# A minibinder against a Corynebacterium DUF6891 protein

The surface covered by this binder runs from a group of acidic, tyrosine-bearing helices, past a cysteine-rich segment, to a patch of strands and loops. It belongs to a DUF6891 domain-containing protein from Corynebacterium, and the sequence shown may be a single domain. The binder is a helical miniprotein of 91 residues.

Target sequence: MTHPWNTRPADYSLPAHWPMDEEDRDYLTDYLWSLVVRGESDPGYYLDALGEELPDVDETETRAFVDDLFALRRRQQEELGAQPTSRLTQAFAELETIGVIAREDFTCCGTCGHAEIGGERENMPDARGFVYYHQQDTERLIEDRATYIGYGVFLDSHLSADEWEALSEAEKDTTYHRLTIGLMRDEVIPVLRRHGIDVEWDENPGARILLTDVDYFATL

Starting binder: MRRYTLEEKEEIFEEFLDNKEEVLEEYKREHPREYRRMRRQLKRRLRERGVDFEDYEEFLVAQVVDIFQDQFPEVNYDFLARVLARYYRRR

The predicted pose of the binder on its target:
Amino acid sequence: MTHPWNTRPADYSLPAHWPMDEEDRDYLTDYLWSLVVRGESDPGYYLDALGEELPDVDETETRAFVDDLFALRRRQQEELGAQPTSRLTQAFAELETIGVIAREDFTCCGTCGHAEIGGERENMPDARGFVYYHQQDTERLIEDRATYIGYGVFLDSHLSADEWEALSEAEKDTTYHRLTIGLMRDEVIPVLRRHGIDVEWDENPGARILLTDVDYFATL
Amino acid sequence: MRRYTLEEKEEIFEEFLDNKEEVLEEYKREHPREYRRMRRQLKRRLRERGVDFEDYEEFLVAQVVDIFQDQFPEVNYDFLARVLARYYRRR
């Protein structure tokens, strides 16, 4: 069930003259709205999608549509009032105070998120670990009020170089998993639950942590 | 209610990786709009990181990973990394 702050207005539609079948039109309409409620302010994301799906429509026309879409969302936000408070945003802010990098709507997918989350250490060089959910997770989060989060630890915050070199490859693997389970079970999950978030996890490092009763809000 | 164990999901992911072109052709046919969106998002993200599409194999793998994660959003990256490492080792 979609929160009112994120509900598509009835007067939002693609121009009727654009040459699309009904299924493509419905999909593109929903997709562009998902960018809006995620707060995506770079018109390029909208124009890339429009250009790919409507190659015969003049770019001037698609640019005008994006401007009108942004104006429509801004009017909607004025009518709805202040952006609601997110439990997840507050919980993630607390995680940062205990040395856990926490990112919402981070990158397009899990592969990119894991590749890039290490770079966030520039803002927290002594971070012990991280949690995040990515843009595809955010879309489900908005629709379902639930998301999985990815996670891990930074081993060099837990072990010296000598300690690491003393471990066999099998011991390195089990040590990483033990430290990850410990950080999540003993520190991260209690913070999330303290903020009223339902948390499900089988304490298996191969499985993400499921959060329910959460929202994502963004102002365009 | 149907659930897969992590071991069963690992087997499914390995089959996806071993059959990338077939997986992508089927996905493109069955989910053409999702396919176009996935490729567009991935290309844009790689450009933002300054990565060029010089290795076709890596782009195919990235797409298969995205398809798999969409079907099994509960798997963590550590799971994917282990399976991918095994896949590349046997290549």

All structures and binding outcomes here come from prediction, and none from measurement. Each trial alters the best design so far, called the parent, and changed residues always belong to the binder.

## Trial 1. R33L

R33, in helix 3, forms salt bridges with target E23 and D24 and lies against target Y27. Our model suggests that R33L does not appreciably affect recognition of the target, and the parent stays.

Leucine gives up the salt bridges but touches target D24, Y27 and E53. These ion pairs may add little net benefit, as is common where water competes for the charges.

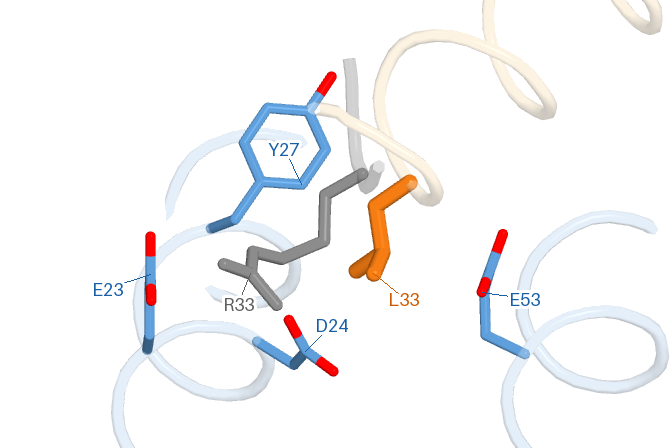
R33L beside target E23, D24, Y27 and E53, with the old side chain gray, the new one orange and target residues blue. These views use one predicted model apiece and draw its polar contacts as dashes; the description keeps to bonds found in a majority of the models.

## Trial 2. R44M, D70V and P73A

R44, in helix 3, pairs with target D42 and D48 and hydrogen-bonds to target Y45. D70, in helix 4, pairs with target R140. P73, in the following loop, meets target Y148 and makes a backbone hydrogen bond to target R208. Against the parent, the variant loses heavily on predicted affinity and is dropped.

The binder shifts. M44 retains only target Y45, V70 has no lasting partner, and A73 moves to target H114. Lost ion pairs and a more flexible loop could both contribute, but their effects cannot be separated.

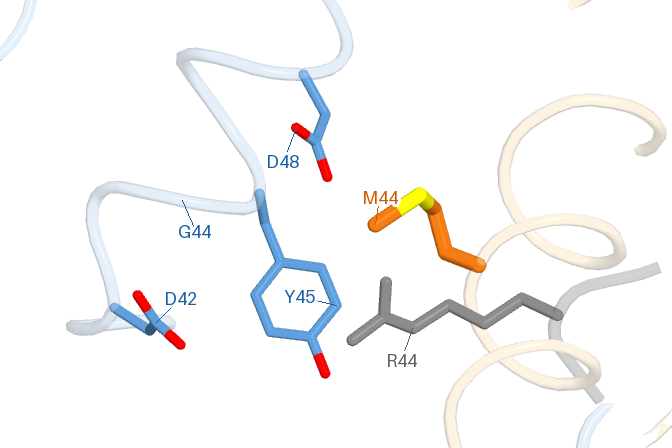
R44M with target D42, G44, Y45 and D48.

## Trial 3. V75R

V75, in the loop between helices 4 and 5, only grazes target G206 and R208. Once V75R is introduced, the design is predicted to become a much weaker binder, and it is set aside.

Arginine hydrogen-bonds to the backbone of target G206, while binder R49 and D66 lose some contact elsewhere. A long, charged side chain may fit this loop poorly, particularly near the positive charge of target R208. A new hydrogen bond does not guarantee a gain.

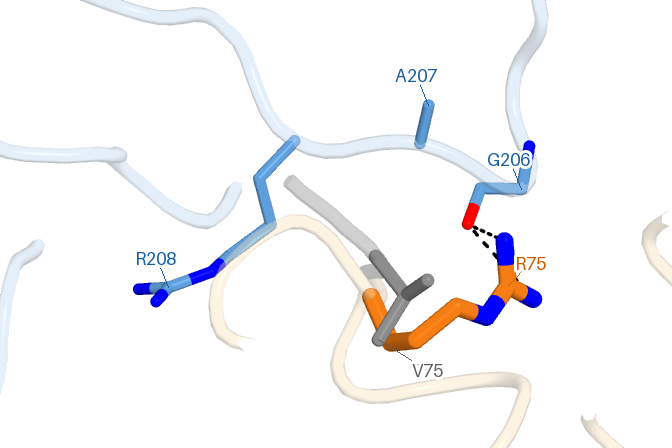
V75R with target G206, A207 and R208.

## Trial 4. E34M, R44F and V75W

E34, in helix 3, rests against target Y27. R44 engages target D42, Y45 and D48, and V75 skims target G206 and R208. The variant carrying E34M, R44F and V75W loses much of its predicted affinity and is discarded.

M34 leaves the interface, F44 touches target Y45 and D48 without salt bridges, and W75 makes scant contact despite its size. Bulk at position 75 is a plausible cause, given trial 3, though the other changes may share the blame.

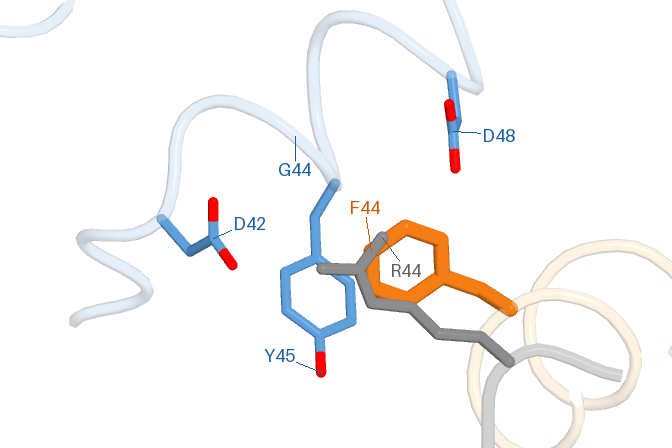
R44F with target D42, G44, Y45 and D48.

## Trial 5. V75T

This trial changes only V75, with its glancing contact to target G206 and R208. Our model suggests that V75T leaves recognition essentially unchanged, so the parent is retained.

Threonine brushes the same residues. It shares valine's small, branched shape, which suggests that size matters more here than a wholly nonpolar side chain.

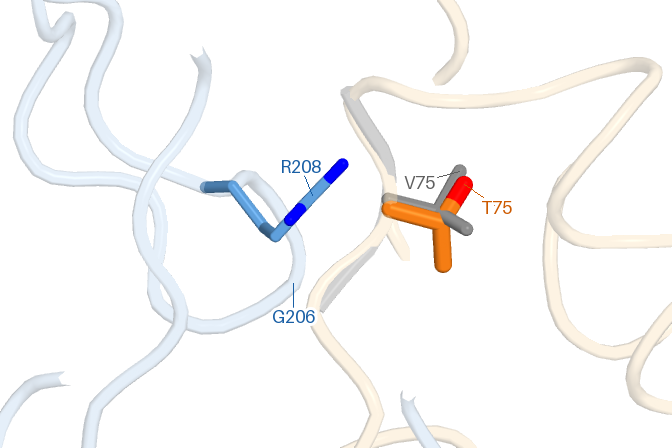
V75T with target G206 and R208.

## Trial 6. E48I, D70Y and N76I

E48, in helix 3, hydrogen-bonds to target Y45, and D70 pairs with target R140. The loop residue N76 nestles against target Y151 and G206 to R208, hydrogen-bonding to the backbone of target P205 and G206. Against the parent, the variant loses badly on predicted affinity and is rejected.

The model cannot place this binder reliably, so its contacts are unknown. Isoleucine cannot form side-chain hydrogen bonds, which may matter at position 76, but no change is isolated.

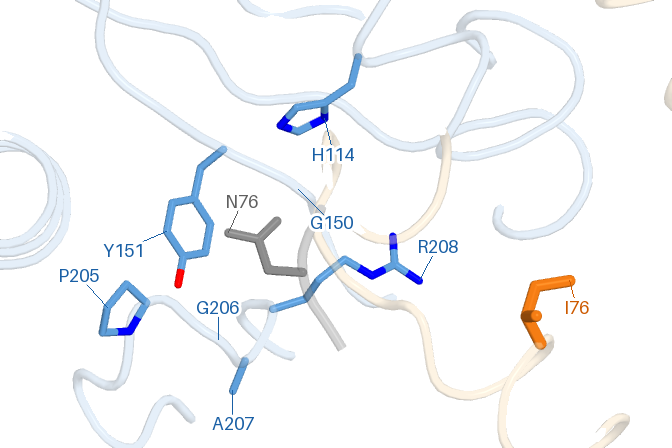
N76I laid onto the parent's pose, with target H114, G150, Y151 and P205 to R208.

## Trial 7. R44Y

R44 bridges to target D42 and D48 and both touches and hydrogen-bonds to target Y45. With R44Y introduced, the binder is predicted to be neither tighter nor weaker, and the parent stands.

Tyrosine lies against target Y45 and D48 and hydrogen-bonds to the latter. Positive charge thus seems dispensable here, at least when a polar group remains. Methionine and phenylalanine, tried only alongside other changes, lack such a group.

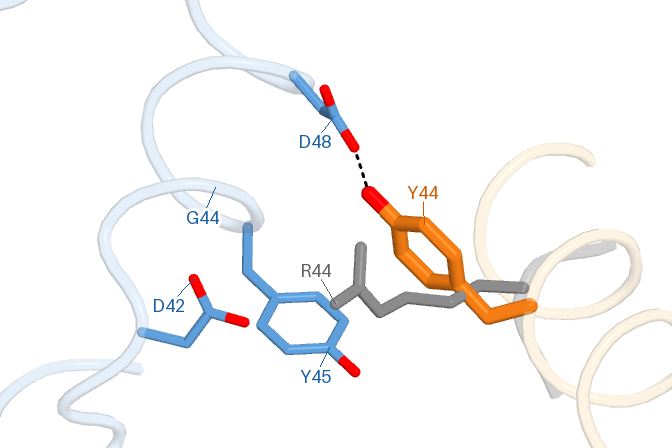
R44Y with target D42, G44, Y45 and D48.

## Trial 8. Y77F

Y77, in helix 5, sits against target T111 and H114. The Y77F variant keeps its predicted affinity, and the parent remains in place.

Phenylalanine preserves those contacts and also meets target G110. The hydroxyl appears unnecessary, consistent with a position that mainly supplies nonpolar surface.

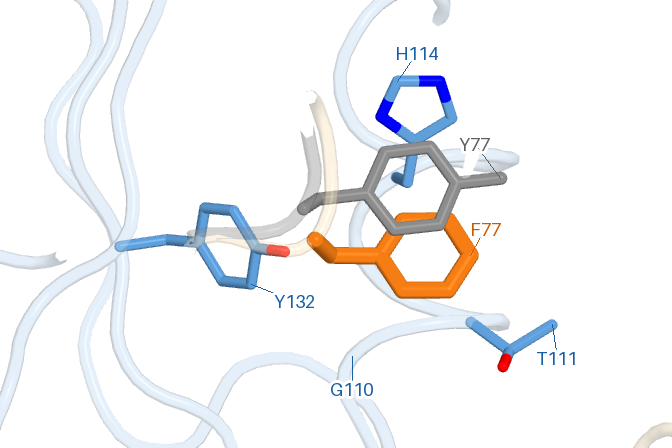
Y77F with target G110, T111, H114 and Y132.

## Trial 9. R40K, V65N and P73V

R40, in helix 3, lies across target D48 and A49 and pairs with target E52 and E53. V65, in helix 4, is at the fringe of target T111, and P73 contacts target Y148 and R208. Our model suggests that R40K, V65N and P73V together severely hinder recognition, and none is kept.

No dependable binding arrangement emerges. Asparagine might destabilize helix 4, or the loop might need its proline, which was also replaced in trial 2. Neither idea is tested alone.

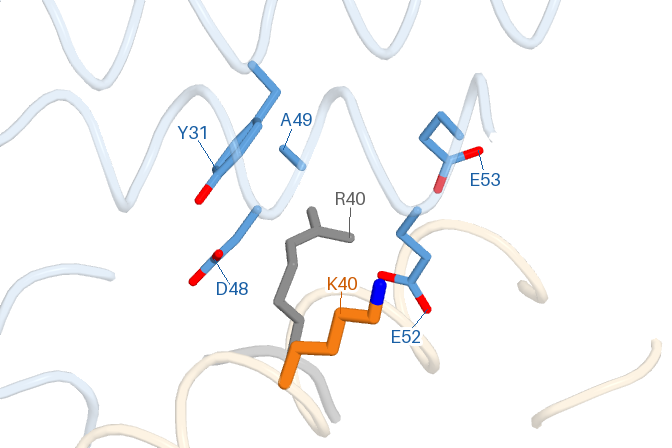
R40K laid onto the parent's pose, with target Y31, D48, A49, E52 and E53.

## Trial 10. L6F

L6, in helix 1, touches target N204 and G206. Against the parent, the L6F variant ties on predicted affinity and is not adopted.

The ring covers target G206 and A207. It seems to trade one small patch of loop for another, with little net effect.

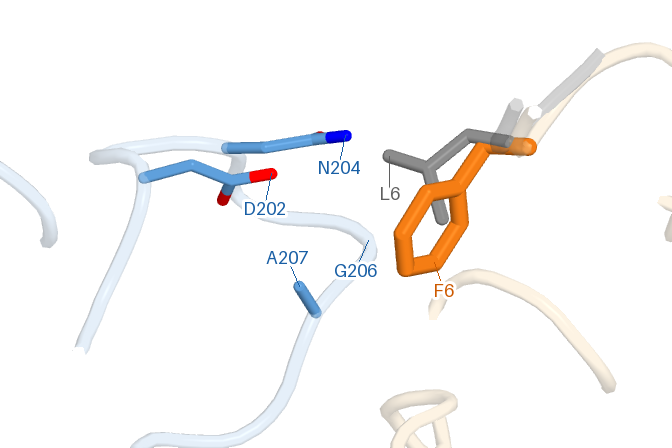
L6F with target D202, N204, G206 and A207.

## Trial 11. R36K

R36, in helix 3, forms salt bridges with target D24 and E53 and touches target E52. Once R36K is introduced, the modelled binding is neither tighter nor weaker, so arginine stays.

Lysine keeps the contact with target E52 and the bridge to E53, but loses D24. Either positive side chain appears adequate for this acidic patch.

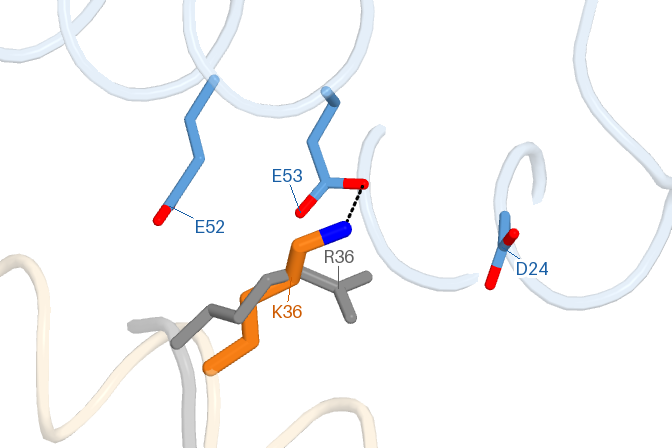
R36K with target D24, E52 and E53.

## Trial 12. E48F

E48 hydrogen-bonds to target Y45. The E48F variant holds its predicted affinity, and the parent is unchanged.

Phenylalanine finds no consistent partner, so the hydrogen bond is probably worth little. By extension, its loss alone is unlikely to explain trial 6.

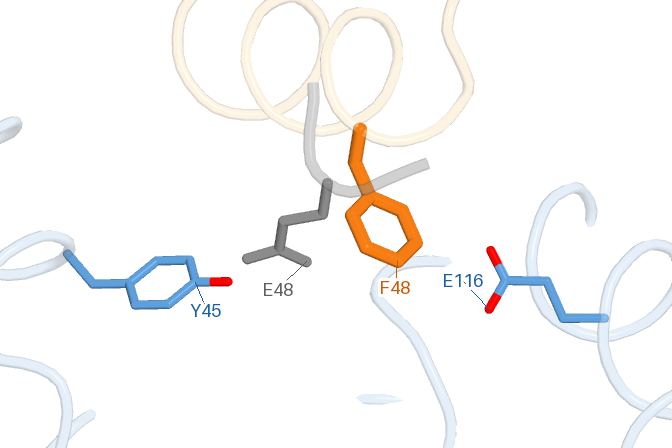
E48F with target Y45 and E116.

## Trial 13. N76Q

N76 lies between target Y151 and the target loop, with hydrogen bonds to the backbone of P205 and G206. Our model suggests that N76Q enhances recognition of the target, and this variant becomes the parent.

Glutamine keeps those interactions and adds a hydrogen bond to the backbone of target Y151. Its extra methylene probably lets the amide span strand and loop. Nearby, binder D78 gains a hydrogen bond to target H114, though that bond also appears in trials that tie.

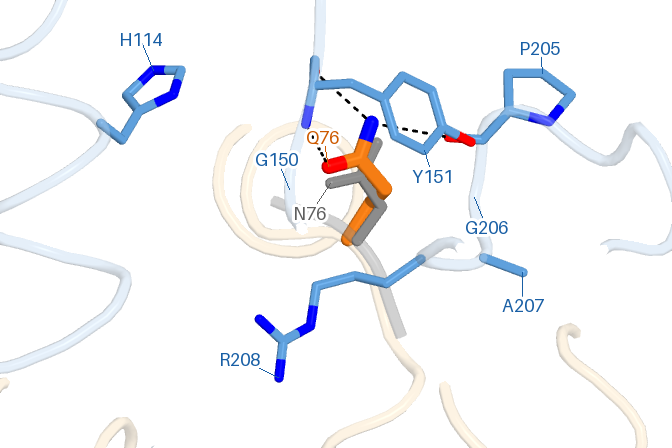
N76Q with target H114, G150, Y151 and P205 to R208.

## Trial 14. E74D

E74, in the binder loop, touches target Y148 and shares a main-chain hydrogen bond with target R208. Against the new parent, the E74D variant ties on predicted affinity and is not carried forward.

Aspartate maintains both interactions. A bond between backbones does not depend directly on side-chain length, which likely explains the tolerance.

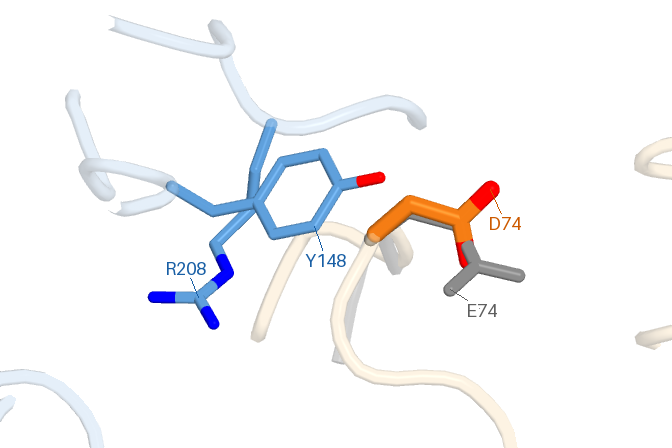
E74D with target Y148 and R208.

## Trial 15. R82G

R82, in helix 5, pairs with target D173 and hydrogen-bonds to target H177. Once R82G is introduced, the design is expected to bind about as tightly as before, and the parent is kept.

Glycine loses these contacts entirely. They appear to be peripheral, however favorable they look in the structure.

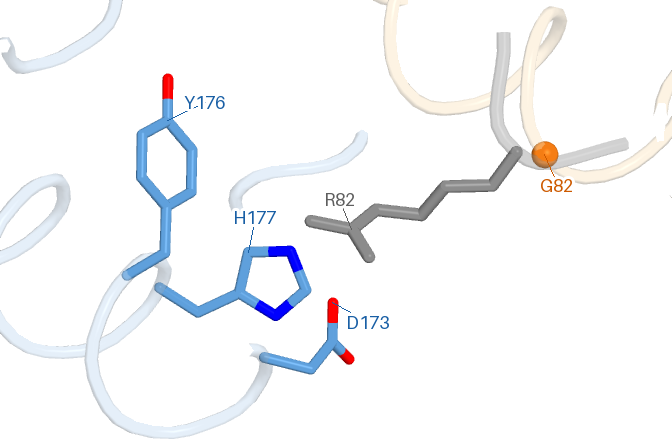
R82G with target D173, Y176 and H177.

## Trial 16. L6F, D70R and Y77M

In the current parent, L6 touches target G206, D70 holds target R140 through a salt bridge and a backbone hydrogen bond, and Y77 meets target G110, T111 and H114. The variant with L6F, D70R and Y77M gains predicted affinity and becomes the parent.

F6 covers target G206 and A207, and M77 lies against target G110 and H114. R70 hydrogen-bonds to target Q136, as does binder D66, while binder Q69 bonds to target H134. This rearranged polar network may repay the lost salt bridge. L6F alone was neutral in an earlier parent, but the gain cannot be assigned to any one change.

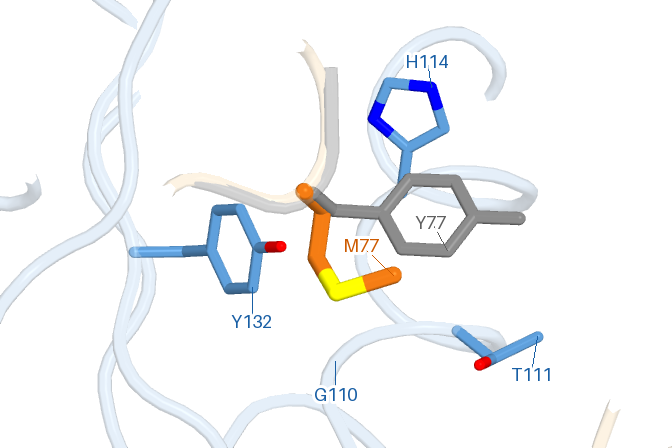
Y77M with target G110, T111, H114 and Y132.

## Trial 17. R49N, Q69Y and Q76Y

R49, in helix 3, pairs with target E116, and Q69, in helix 4, hydrogen-bonds to target H134. Q76 links the backbones of target Y151 and P205. Our model suggests that R49N, Q69Y and Q76Y together hinder recognition, so the parent stays.

The binder shifts, and its F6 leaves the target loop. N49 hydrogen-bonds to target E116, and Y69 to target R208. Y76 keeps the main-chain bond to target G206 but loses the links to Y151 and P205. That loss is a reasonable suspect in light of trial 13, although it is not isolated.

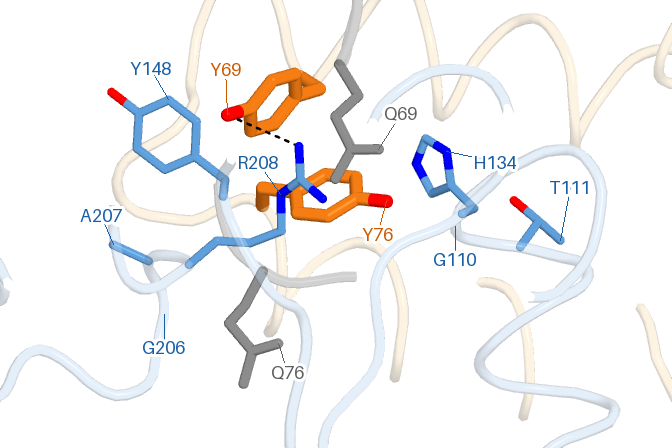
Q76Y and Q69Y with target G110, T111, H134, Y148 and G206 to R208.

## Trial 18. L84V

L84, in helix 5, makes no sustained contact with the target. The L84V variant keeps its predicted affinity and is not taken up.

Valine also stays clear of the target, so a modest change in size here probably has little bearing on the interface.

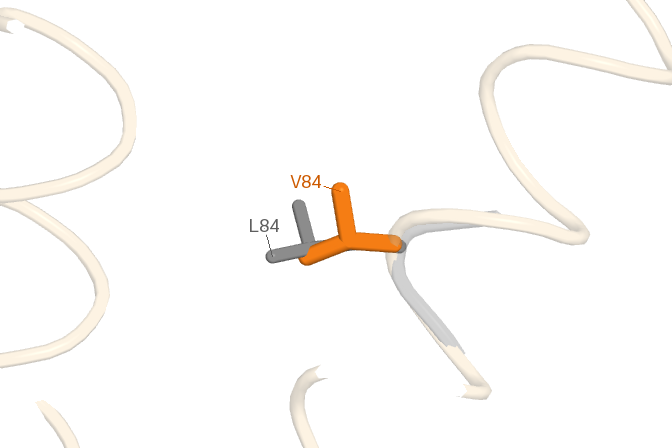
L84V, with no target residue near enough to draw.

## The final design

The best design is the variant from trial 16, which carries L6F, D70R, N76Q and Y77M. Its interface is modelled with confidence, and it is predicted to bind far better than the starting design.

Final binder: MRRYTFEEKEEIFEEFLDNKEEVLEEYKREHPREYRRMRRQLKRRLRERGVDFEDYEEFLVAQVVDIFQRQFPEVQMDFLARVLARYYRRR

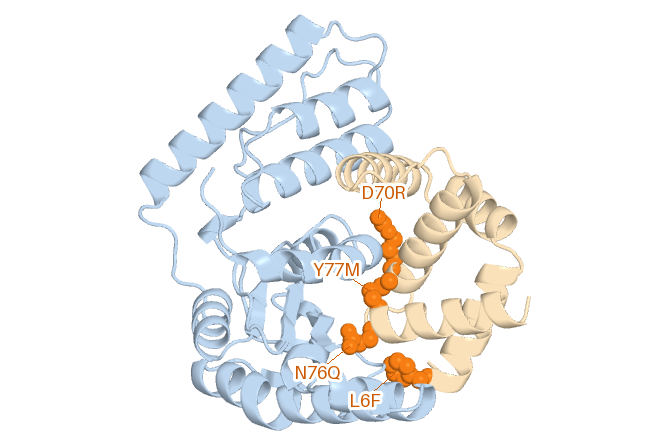
The final complex, with the target pale blue, the binder pale orange and the side chains that differ from the start as orange spheres.

## What this target wants from a binder

The predictions favor a binder loop, positions 73 to 76, that fits closely against target Y148, Y151 and P205 to R208. Glutamine at 76 is the best-supported choice, reaching backbone groups on both strand and loop. Position 75 suits a small, branched residue, 74 accepts either acid, and proline is the prudent choice at 73.

Around this loop, the model favors F6, R70 and M77 as a set, with nonpolar side chains at 6 and 77 and hydrogen bonds from helix 4 to target H134 and Q136. Helix 3 presents arginines to the target's acidic residues, yet it tolerates leucine at 33, lysine at 36 or tyrosine at 44 individually. The contacts at 48 and 82 appear expendable.

The predictions argue against arginine at 75, and probably against other bulky residues there. Less firmly, because these changes came in groups, they discourage replacing the amide at 76, removing the proline at 73 or stripping several polar contacts at once.